The target is a nucleotidyltransferase domain-containing protein from Bacillales.

Target sequence: MISENWKELIKETLEDRLQPAFMIVFGSYAKDSARDDSDLDLAYYSNQFLTSYERFLLMEELAEKCKVNVDLVDLKIADTVFAAQIFTTGEPIYVADKNVFVKERMKSLSMYARLNEQRAEILQGIRERGNIFG

Starting minibinder sequence: SRERRRLLREALKRAARQMQGGVSEDLAEMPENMYATDDDDELDALLADFFESLPDSQVRILFRRAQRILKELRRQ

Folding the sequences together gives this model.
Amino acid sequence: MISENWKELIKETLEDRLQPAFMIVFGSYAKDSARDDSDLDLAYYSNQFLTSYERFLLMEELAEKCKVNVDLVDLKIADTVFAAQIFTTGEPIYVADKNVFVKERMKSLSMYARLNEQRAEILQGIRERGNIFG
Amino acid sequence: SRERRRLLREALKRAARQMQGGVSEDLAEMPENMYATDDDDELDALLADFFESLPDSQVRILFRRAQRILKELRRQ
């Protein structure tokens, strides 16, 4: 769990640039397993677009303020498995729009559940035939 | 600050050069004028265009290298 000082620094830094609907801390800081050399893993959802270069600049601004390396993830472009992991294992630290948060969480988990269902159907078909061509 | 932005740009340029000099022949070609320009606005535009040309897996590698280089530069 991260400190209230870090939560305030993160909010102040990101709000002007992104007006994020919500932000989630994930990884070691969300699991209470962080060490002194751990990265701060932070995901956000925003209608503002940042290029990869702009995201790097913002990431480094956060790193200077928080005195740790920061990994900054845009949930709009994260893949299905990664996004689902963030929603299931992460801790929301800022929720400006609860309706968007609930909707996006549900959408992400539903997409992940469907992906797992499709994979199970494929694997069952392989086992029943002995191989994919047989 | 201006000094901090200069260090960030330098770290990104060095990370990109290291990746071009490595075994990764699939890395998108960096513009050679990125290494030659003294204009901060031109360099920012070239860096942005370069990152737009990369697959996400290469961007993440570049950022990790740049962060390591930046730590070294700040120690000096």

All structures and binding effects described here are inferred by computation, and none has been measured.

The first design, Ala48Glu+Gln67Arg, is computed to be neutral relative to the starting binder, which remains the template, or best design so far. In binder helix 4, Gln67 hydrogen-bonds to target Glu60 and the backbone of target Val70. Arginine keeps the backbone bond, lies against target Asn69 and forms salt bridges with target Glu60 and Asp71. In helix 3, binder Glu48 touches target Tyr53 as alanine does, but brings its negative charge near target Glu54. Attraction and repulsion may cancel, or both may matter little.

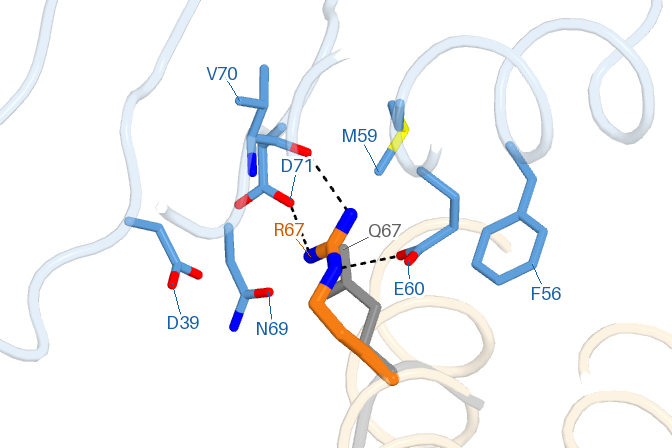
Gln67Arg, with the old side chain in gray, the new one in orange and target residues, including Glu60, Val70 and Asp71, in blue. In every panel, a dashed line is a polar contact in that particular model; the text follows the consensus of the predictions, so the two can differ.

Arg4Phe+Phe63Tyr is predicted to weaken binding. In the template, Arg4 of helix 1 pairs with target Glu60 and Glu64, while Phe63 of helix 4 rests on target Ser52, Phe56 and Met59. The design cannot be placed reliably on the target, so its contacts are unknown. Losing the positive charge or pushing a hydroxyl into a largely nonpolar patch could each be responsible.

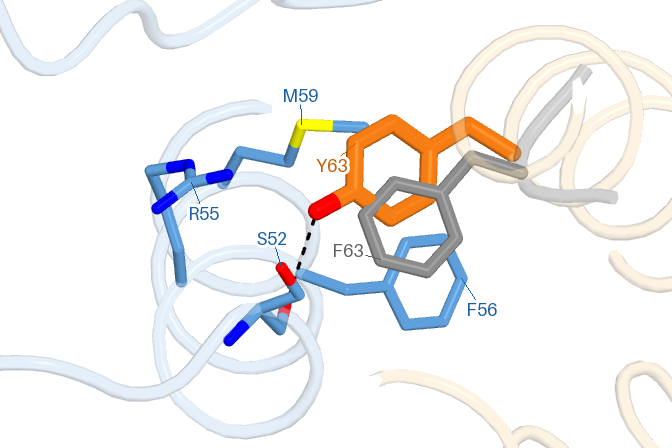
Phe63Tyr with target Ser52, Arg55, Phe56 and Met59.

On its own, Phe63Asp is computed to be strongly unfavorable. The swap replaces the ring covering target Ser52, Phe56 and Met59 with a short, charged side chain, and no dependable binding mode emerges. Aspartate probably gives up hydrophobic packing while being costly to strip of water.

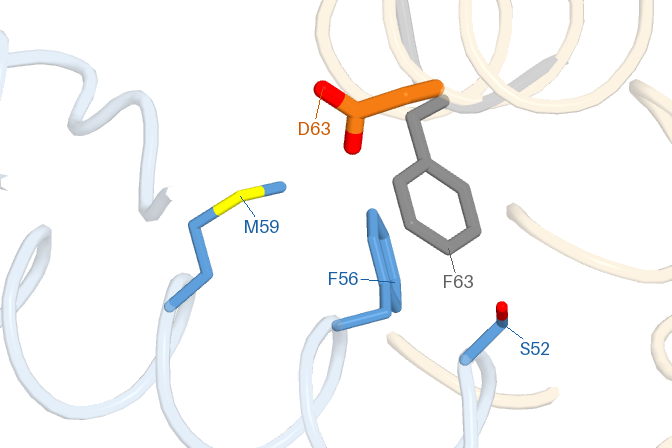
Phe63Asp laid onto the template's pose, beside target Ser52, Phe56 and Met59.

The design Leu12Gln+Gln67His is predicted to diminish binding sharply. Binder Leu12 ordinarily sits against the rings of target Tyr53 and Phe56, a surface less suited to a polar amide. Histidine, for its part, may be unable to reproduce the hydrogen bonds from binder Gln67 to target Glu60 and Val70. The modelled complex is too uncertain to distinguish these explanations.

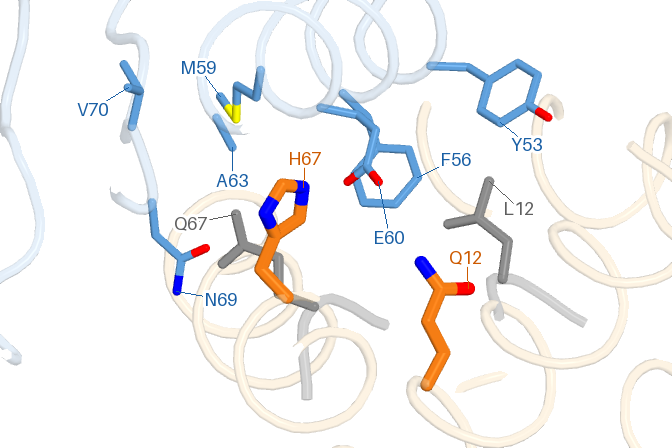
Leu12Gln+Gln67His with target residues including Tyr53, Phe56, Glu60 and Val70.

With Arg5Tyr, predicted binding is essentially unchanged, and the swap is not retained. Arginine at this helix 1 position leans on target Leu57, and tyrosine does the same. Its ring can apparently stand in for the nonpolar stem of arginine.

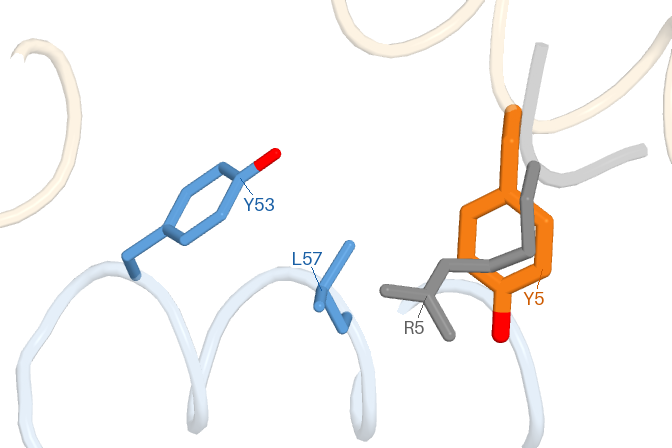
Arg5Tyr beside target Tyr53 and Leu57.

Leu12Ile+Phe63Trp is computed to be about as favorable as the template, which stays in place. Binder Ile12 keeps target Phe56 but loses Tyr53, and binder Trp63 keeps target Phe56 and Met59 but loses Ser52. Nearby, binder Phe51 picks up target Ser52 and Phe56, while binder Asp44 stops packing against target Tyr53. Both swaps preserve hydrophobic character, and the redistributed packing seems to come out even.

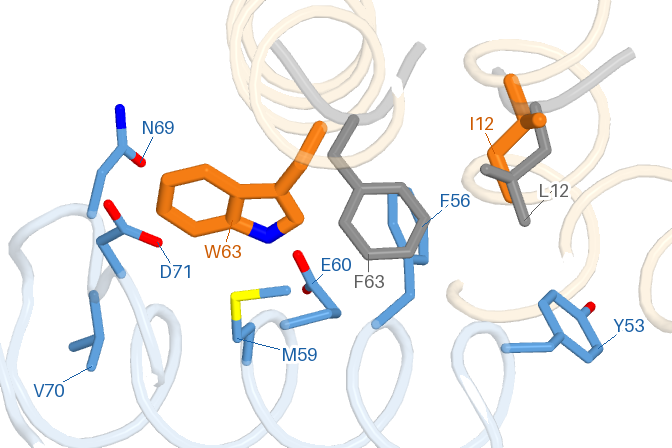
Leu12Ile+Phe63Trp with target residues including Tyr53, Phe56 and Met59.

Combining swaps in helices 1 and 3, Leu12Tyr+Leu47Phe is predicted to weaken binding greatly. Both template leucines touch target Tyr53, and binder Leu12 also meets target Phe56. Two larger, stiffer rings may overcrowd this region, although the design yields no trustworthy complex in which to check.

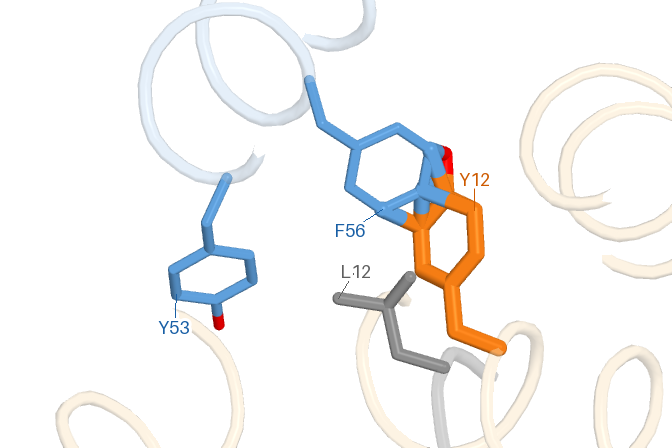
Leu12Tyr beside target Tyr53 and Phe56.

The swap Arg5Ile is computed to be neutral and is set aside. Isoleucine does not maintain the arginine's contact with target Leu57, and binder Arg4 no longer packs against target Glu64. This template appears to tolerate both losses, for reasons the contacts do not reveal.

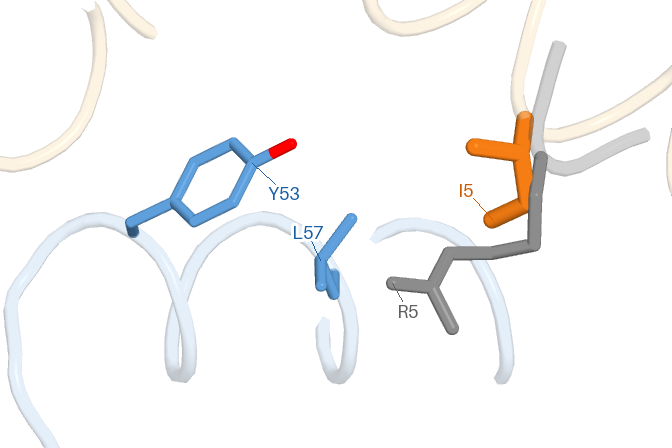
Arg5Ile with target Tyr53 and Leu57.

Val23Glu+Ala48Glu is predicted to leave binding much as it is, so the template stands. Binder position 23 lies in a loop and has no lasting contact with the target as either residue. Binder Glu48 preserves the alanine's contact with target Tyr53. A second neutral design containing Ala48Glu suggests that this position has room for a longer side chain but gains little from it.

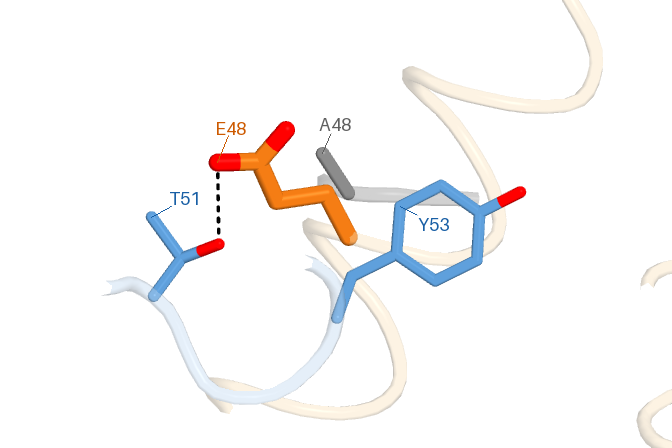
Ala48Glu beside target Thr51 and Tyr53.

Gln67Ile is computed to be unfavorable. The glutamine amide hydrogen-bonds to target Glu60 and the Val70 backbone, which an isoleucine side chain cannot do. The design's placement is uncertain, but leaving those polar groups without a partner is a plausible cost. The tolerated arginine at this position, by comparison, engages both.

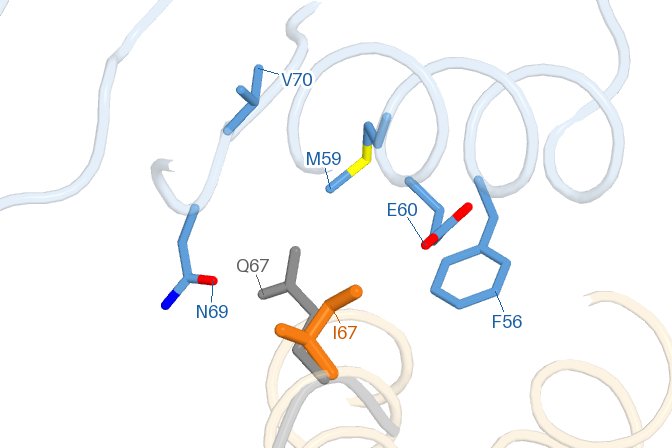
Gln67Ile with target residues including Glu60, Asn69 and Val70.

Leu8Ile is predicted to boost binding greatly, and this design becomes the template. Leucine at this helix 1 position contacts target Phe56 and Glu60, whereas isoleucine contacts target Phe56 and Leu57. Binder Gln67 also settles against target Phe56. Moving the side-chain branch closer to the backbone may give a snugger fit to the nonpolar face of the target helix, though such modest contact changes only partly explain so large an effect.

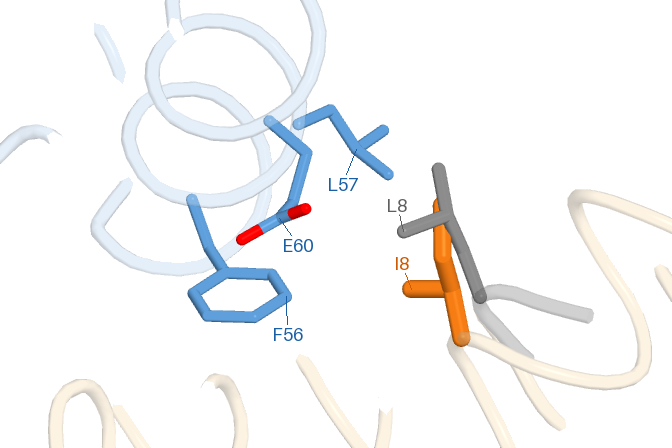
Leu8Ile with target Phe56, Leu57 and Glu60.

In helix 4, Asp56Glu+Arg64Lys is predicted to strengthen binding, and both swaps join Ile8 in the template. Binder Glu56, like the aspartate, forms a salt bridge with target Arg55 and touches target Ile77. The salt bridge from binder position 64 moves from target Asp71 to Asp39. Elsewhere, target Glu60 gains a contact with binder Ile8 and loses its hydrogen bond to binder Gln67. Since both charges are conserved, the benefit may lie in better pairing geometry, but this design does not separate the two swaps.

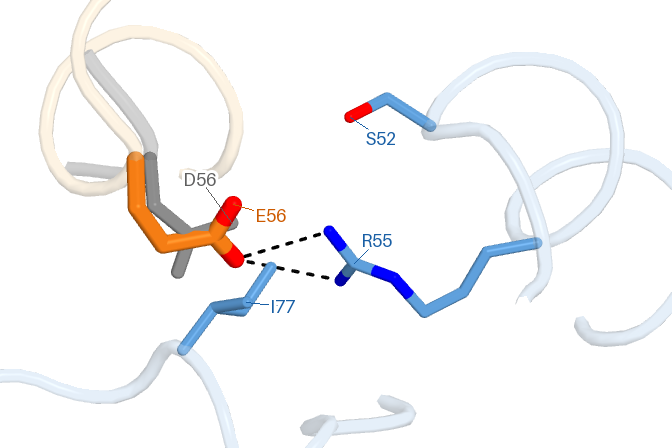
Asp56Glu with target Ser52, Arg55 and Ile77.

Against this template, Arg4Lys+Ile8Phe is computed to be highly unfavorable. Binder Lys4 keeps the salt bridge to target Glu64 but lacks the arginine's packing there. Binder Phe8 touches target Leu57 in addition to Phe56 and Glu60. Binder Gln67 leaves target Phe56 for Met59 and regains its hydrogen bond to target Glu60, while binder Lys64 meets target Asp71. The contacts alone do not explain the decline; the bulky ring may disturb how the helices sit, or the lysine may share the cost.

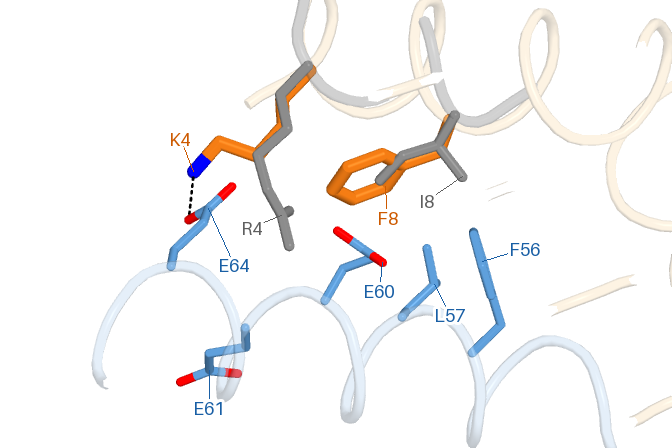
Arg4Lys+Ile8Phe with target residues including Phe56, Leu57, Glu60 and Glu64.

The single swap Arg5Val is predicted to diminish binding. Arginine reaches target Leu57, while the short valine has no persistent partner and is also less suited to a helix. Yet Arg5Ile, similarly branched, loses the same contact without penalty in the starting binder. The contact may count for more in the present template, or the smaller size of valine may matter.

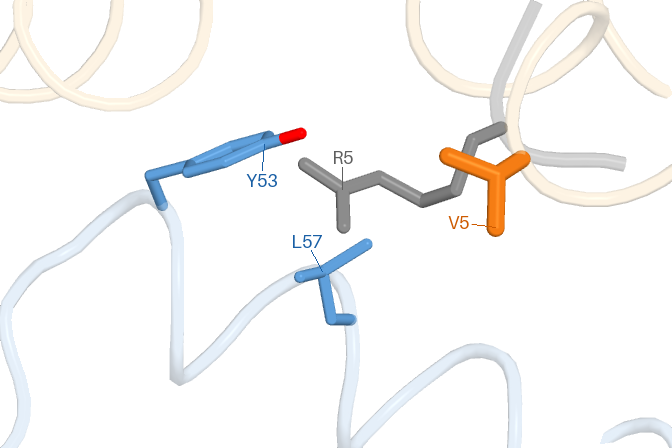
Arg5Val beside target Tyr53 and Leu57.

Arg5Asn+Glu56Asp is computed to be unfavorable. Asparagine gives up the arginine's contact with target Leu57, while the restored aspartate still pairs with target Arg55 and touches target Ile77. The parallel with Arg5Val makes binder position 5 a plausible contributor, but a cost from shortening the acidic side chain cannot be excluded.

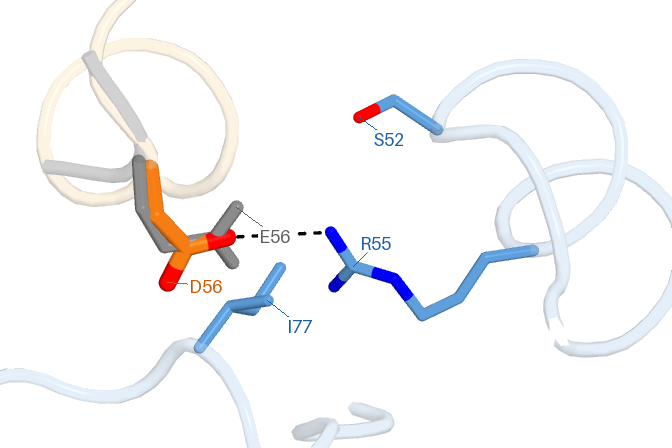
Glu56Asp with target Ser52, Arg55 and Ile77.

Phe51Met is computed to be favorable and is carried into the template. Both side chains at this helix 3 position lie against target Ser52 and Tyr53, so the partners alone do not account for the gain. Binder Phe63, however, now also reaches target Arg55. The flexible methionine may adapt to the surface better than a rigid ring and let its neighbor settle closer.

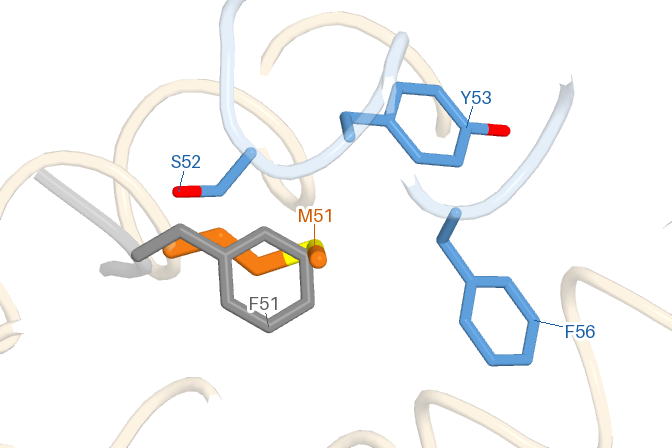
Phe51Met with target Ser52, Tyr53 and Phe56.

The design Arg4His+Ile8Asn is predicted to weaken binding. Histidine still touches target Glu64, but a hydrogen bond replaces the arginine's salt bridge, and the bond to the backbone of target Glu60 disappears. Asparagine loses the isoleucine's contact with target Glu60 and sets a polar amide against target Phe56 and Leu57. Binder Arg5 also loses a hydrogen bond to target Tyr53, and binder Gln67 parts from target Phe56. Poorer charge pairing and poorer hydrophobic matching could both contribute.

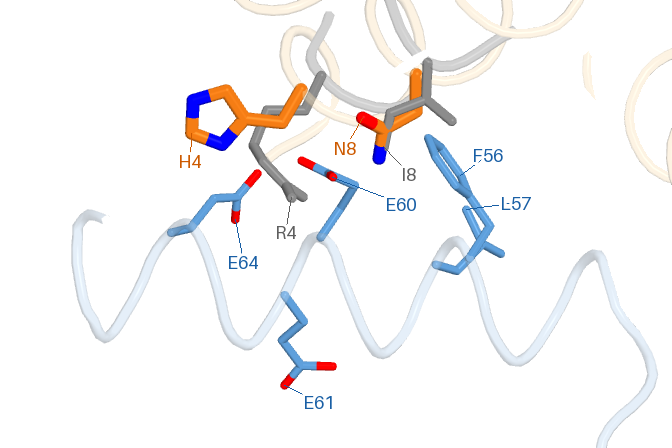
Arg4His+Ile8Asn with target residues including Phe56, Leu57, Glu60 and Glu64.

Glu52Asp+Phe63Glu is predicted to diminish binding. Binder Asp52 retains the contact with target Thr51 and the hydrogen bond to the backbone of target Ser52, but loses the bond to that serine's side chain. Binder Glu63 stays on target Phe56 and Met59, drops target Ser52 and Arg55, and approaches the like-charged target Asp71. As with Phe63Asp, an acid seems ill suited to this patch, although the shorter residue at binder position 52 may add to the effect.

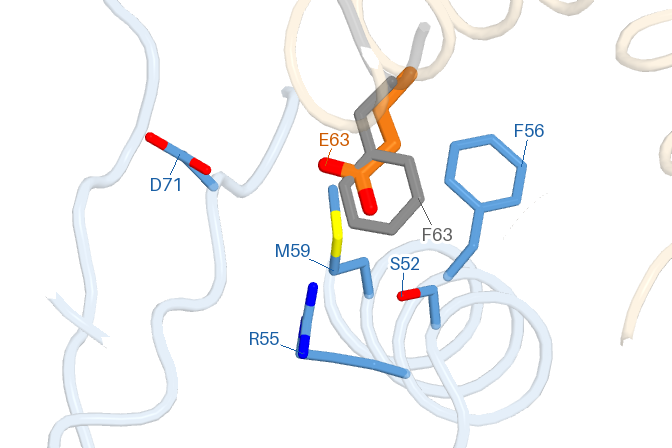
Phe63Glu with target Ser52, Arg55, Phe56, Met59 and Asp71.

The best design overall is Leu8Ile+Phe51Met+Asp56Glu+Arg64Lys. It is predicted to bind far more strongly than the starting binder, and its interface is modelled with confidence.

Final sequence: SRERRRLIREALKRAARQMQGGVSEDLAEMPENMYATDDDDELDALLADFMESLPESQVRILFKRAQRILKELRRQ

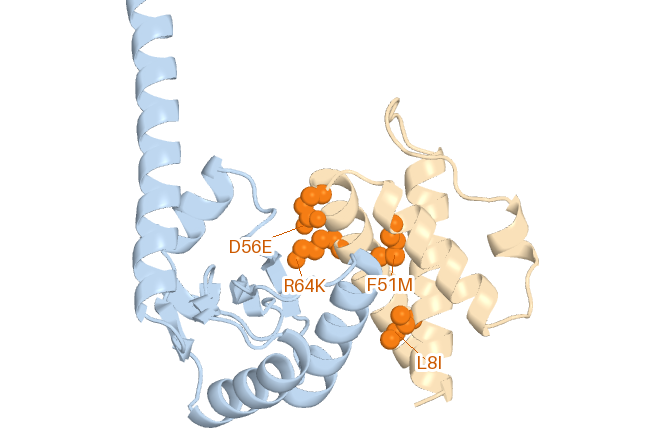
The whole final complex, with the target in pale blue, the binder in pale orange and the side chains that differ from the start as orange spheres.

The predictions favor a binder that covers target Tyr53, Phe56, Leu57 and Met59 with nonpolar side chains of well-matched shape. On the binder, this means isoleucine at position 8, methionine at 51, an aliphatic residue such as leucine at 12 and a hydrophobic ring such as phenylalanine at 63. Single swaps support the choices at 8, 51 and 63, while the evidence at 12 comes only from pairs.

Around that core, the predictions favor long polar side chains that complement a mostly acidic rim. Binder Arg4, Arg60, Lys64 and Arg74 pair with target Glu64, Asp71, Asp39 and Glu60, respectively, although binder positions 60 and 74 are never varied. Binder Glu56 answers target Arg55, binder Glu52 hydrogen-bonds to target Ser52, and binder Arg5 spans target Tyr53 and Leu57. Binder position 67 appears to need a side chain that can hydrogen-bond to the backbone of target Val70.

The predictions argue against an acid at binder position 63, a purely nonpolar residue at 67 and, once the other positions are tuned, a short residue at 5. With less certainty, because the swaps come in pairs, they also disfavor replacing binder Arg4 and placing polar or bulky aromatic residues at binder positions 8 and 12.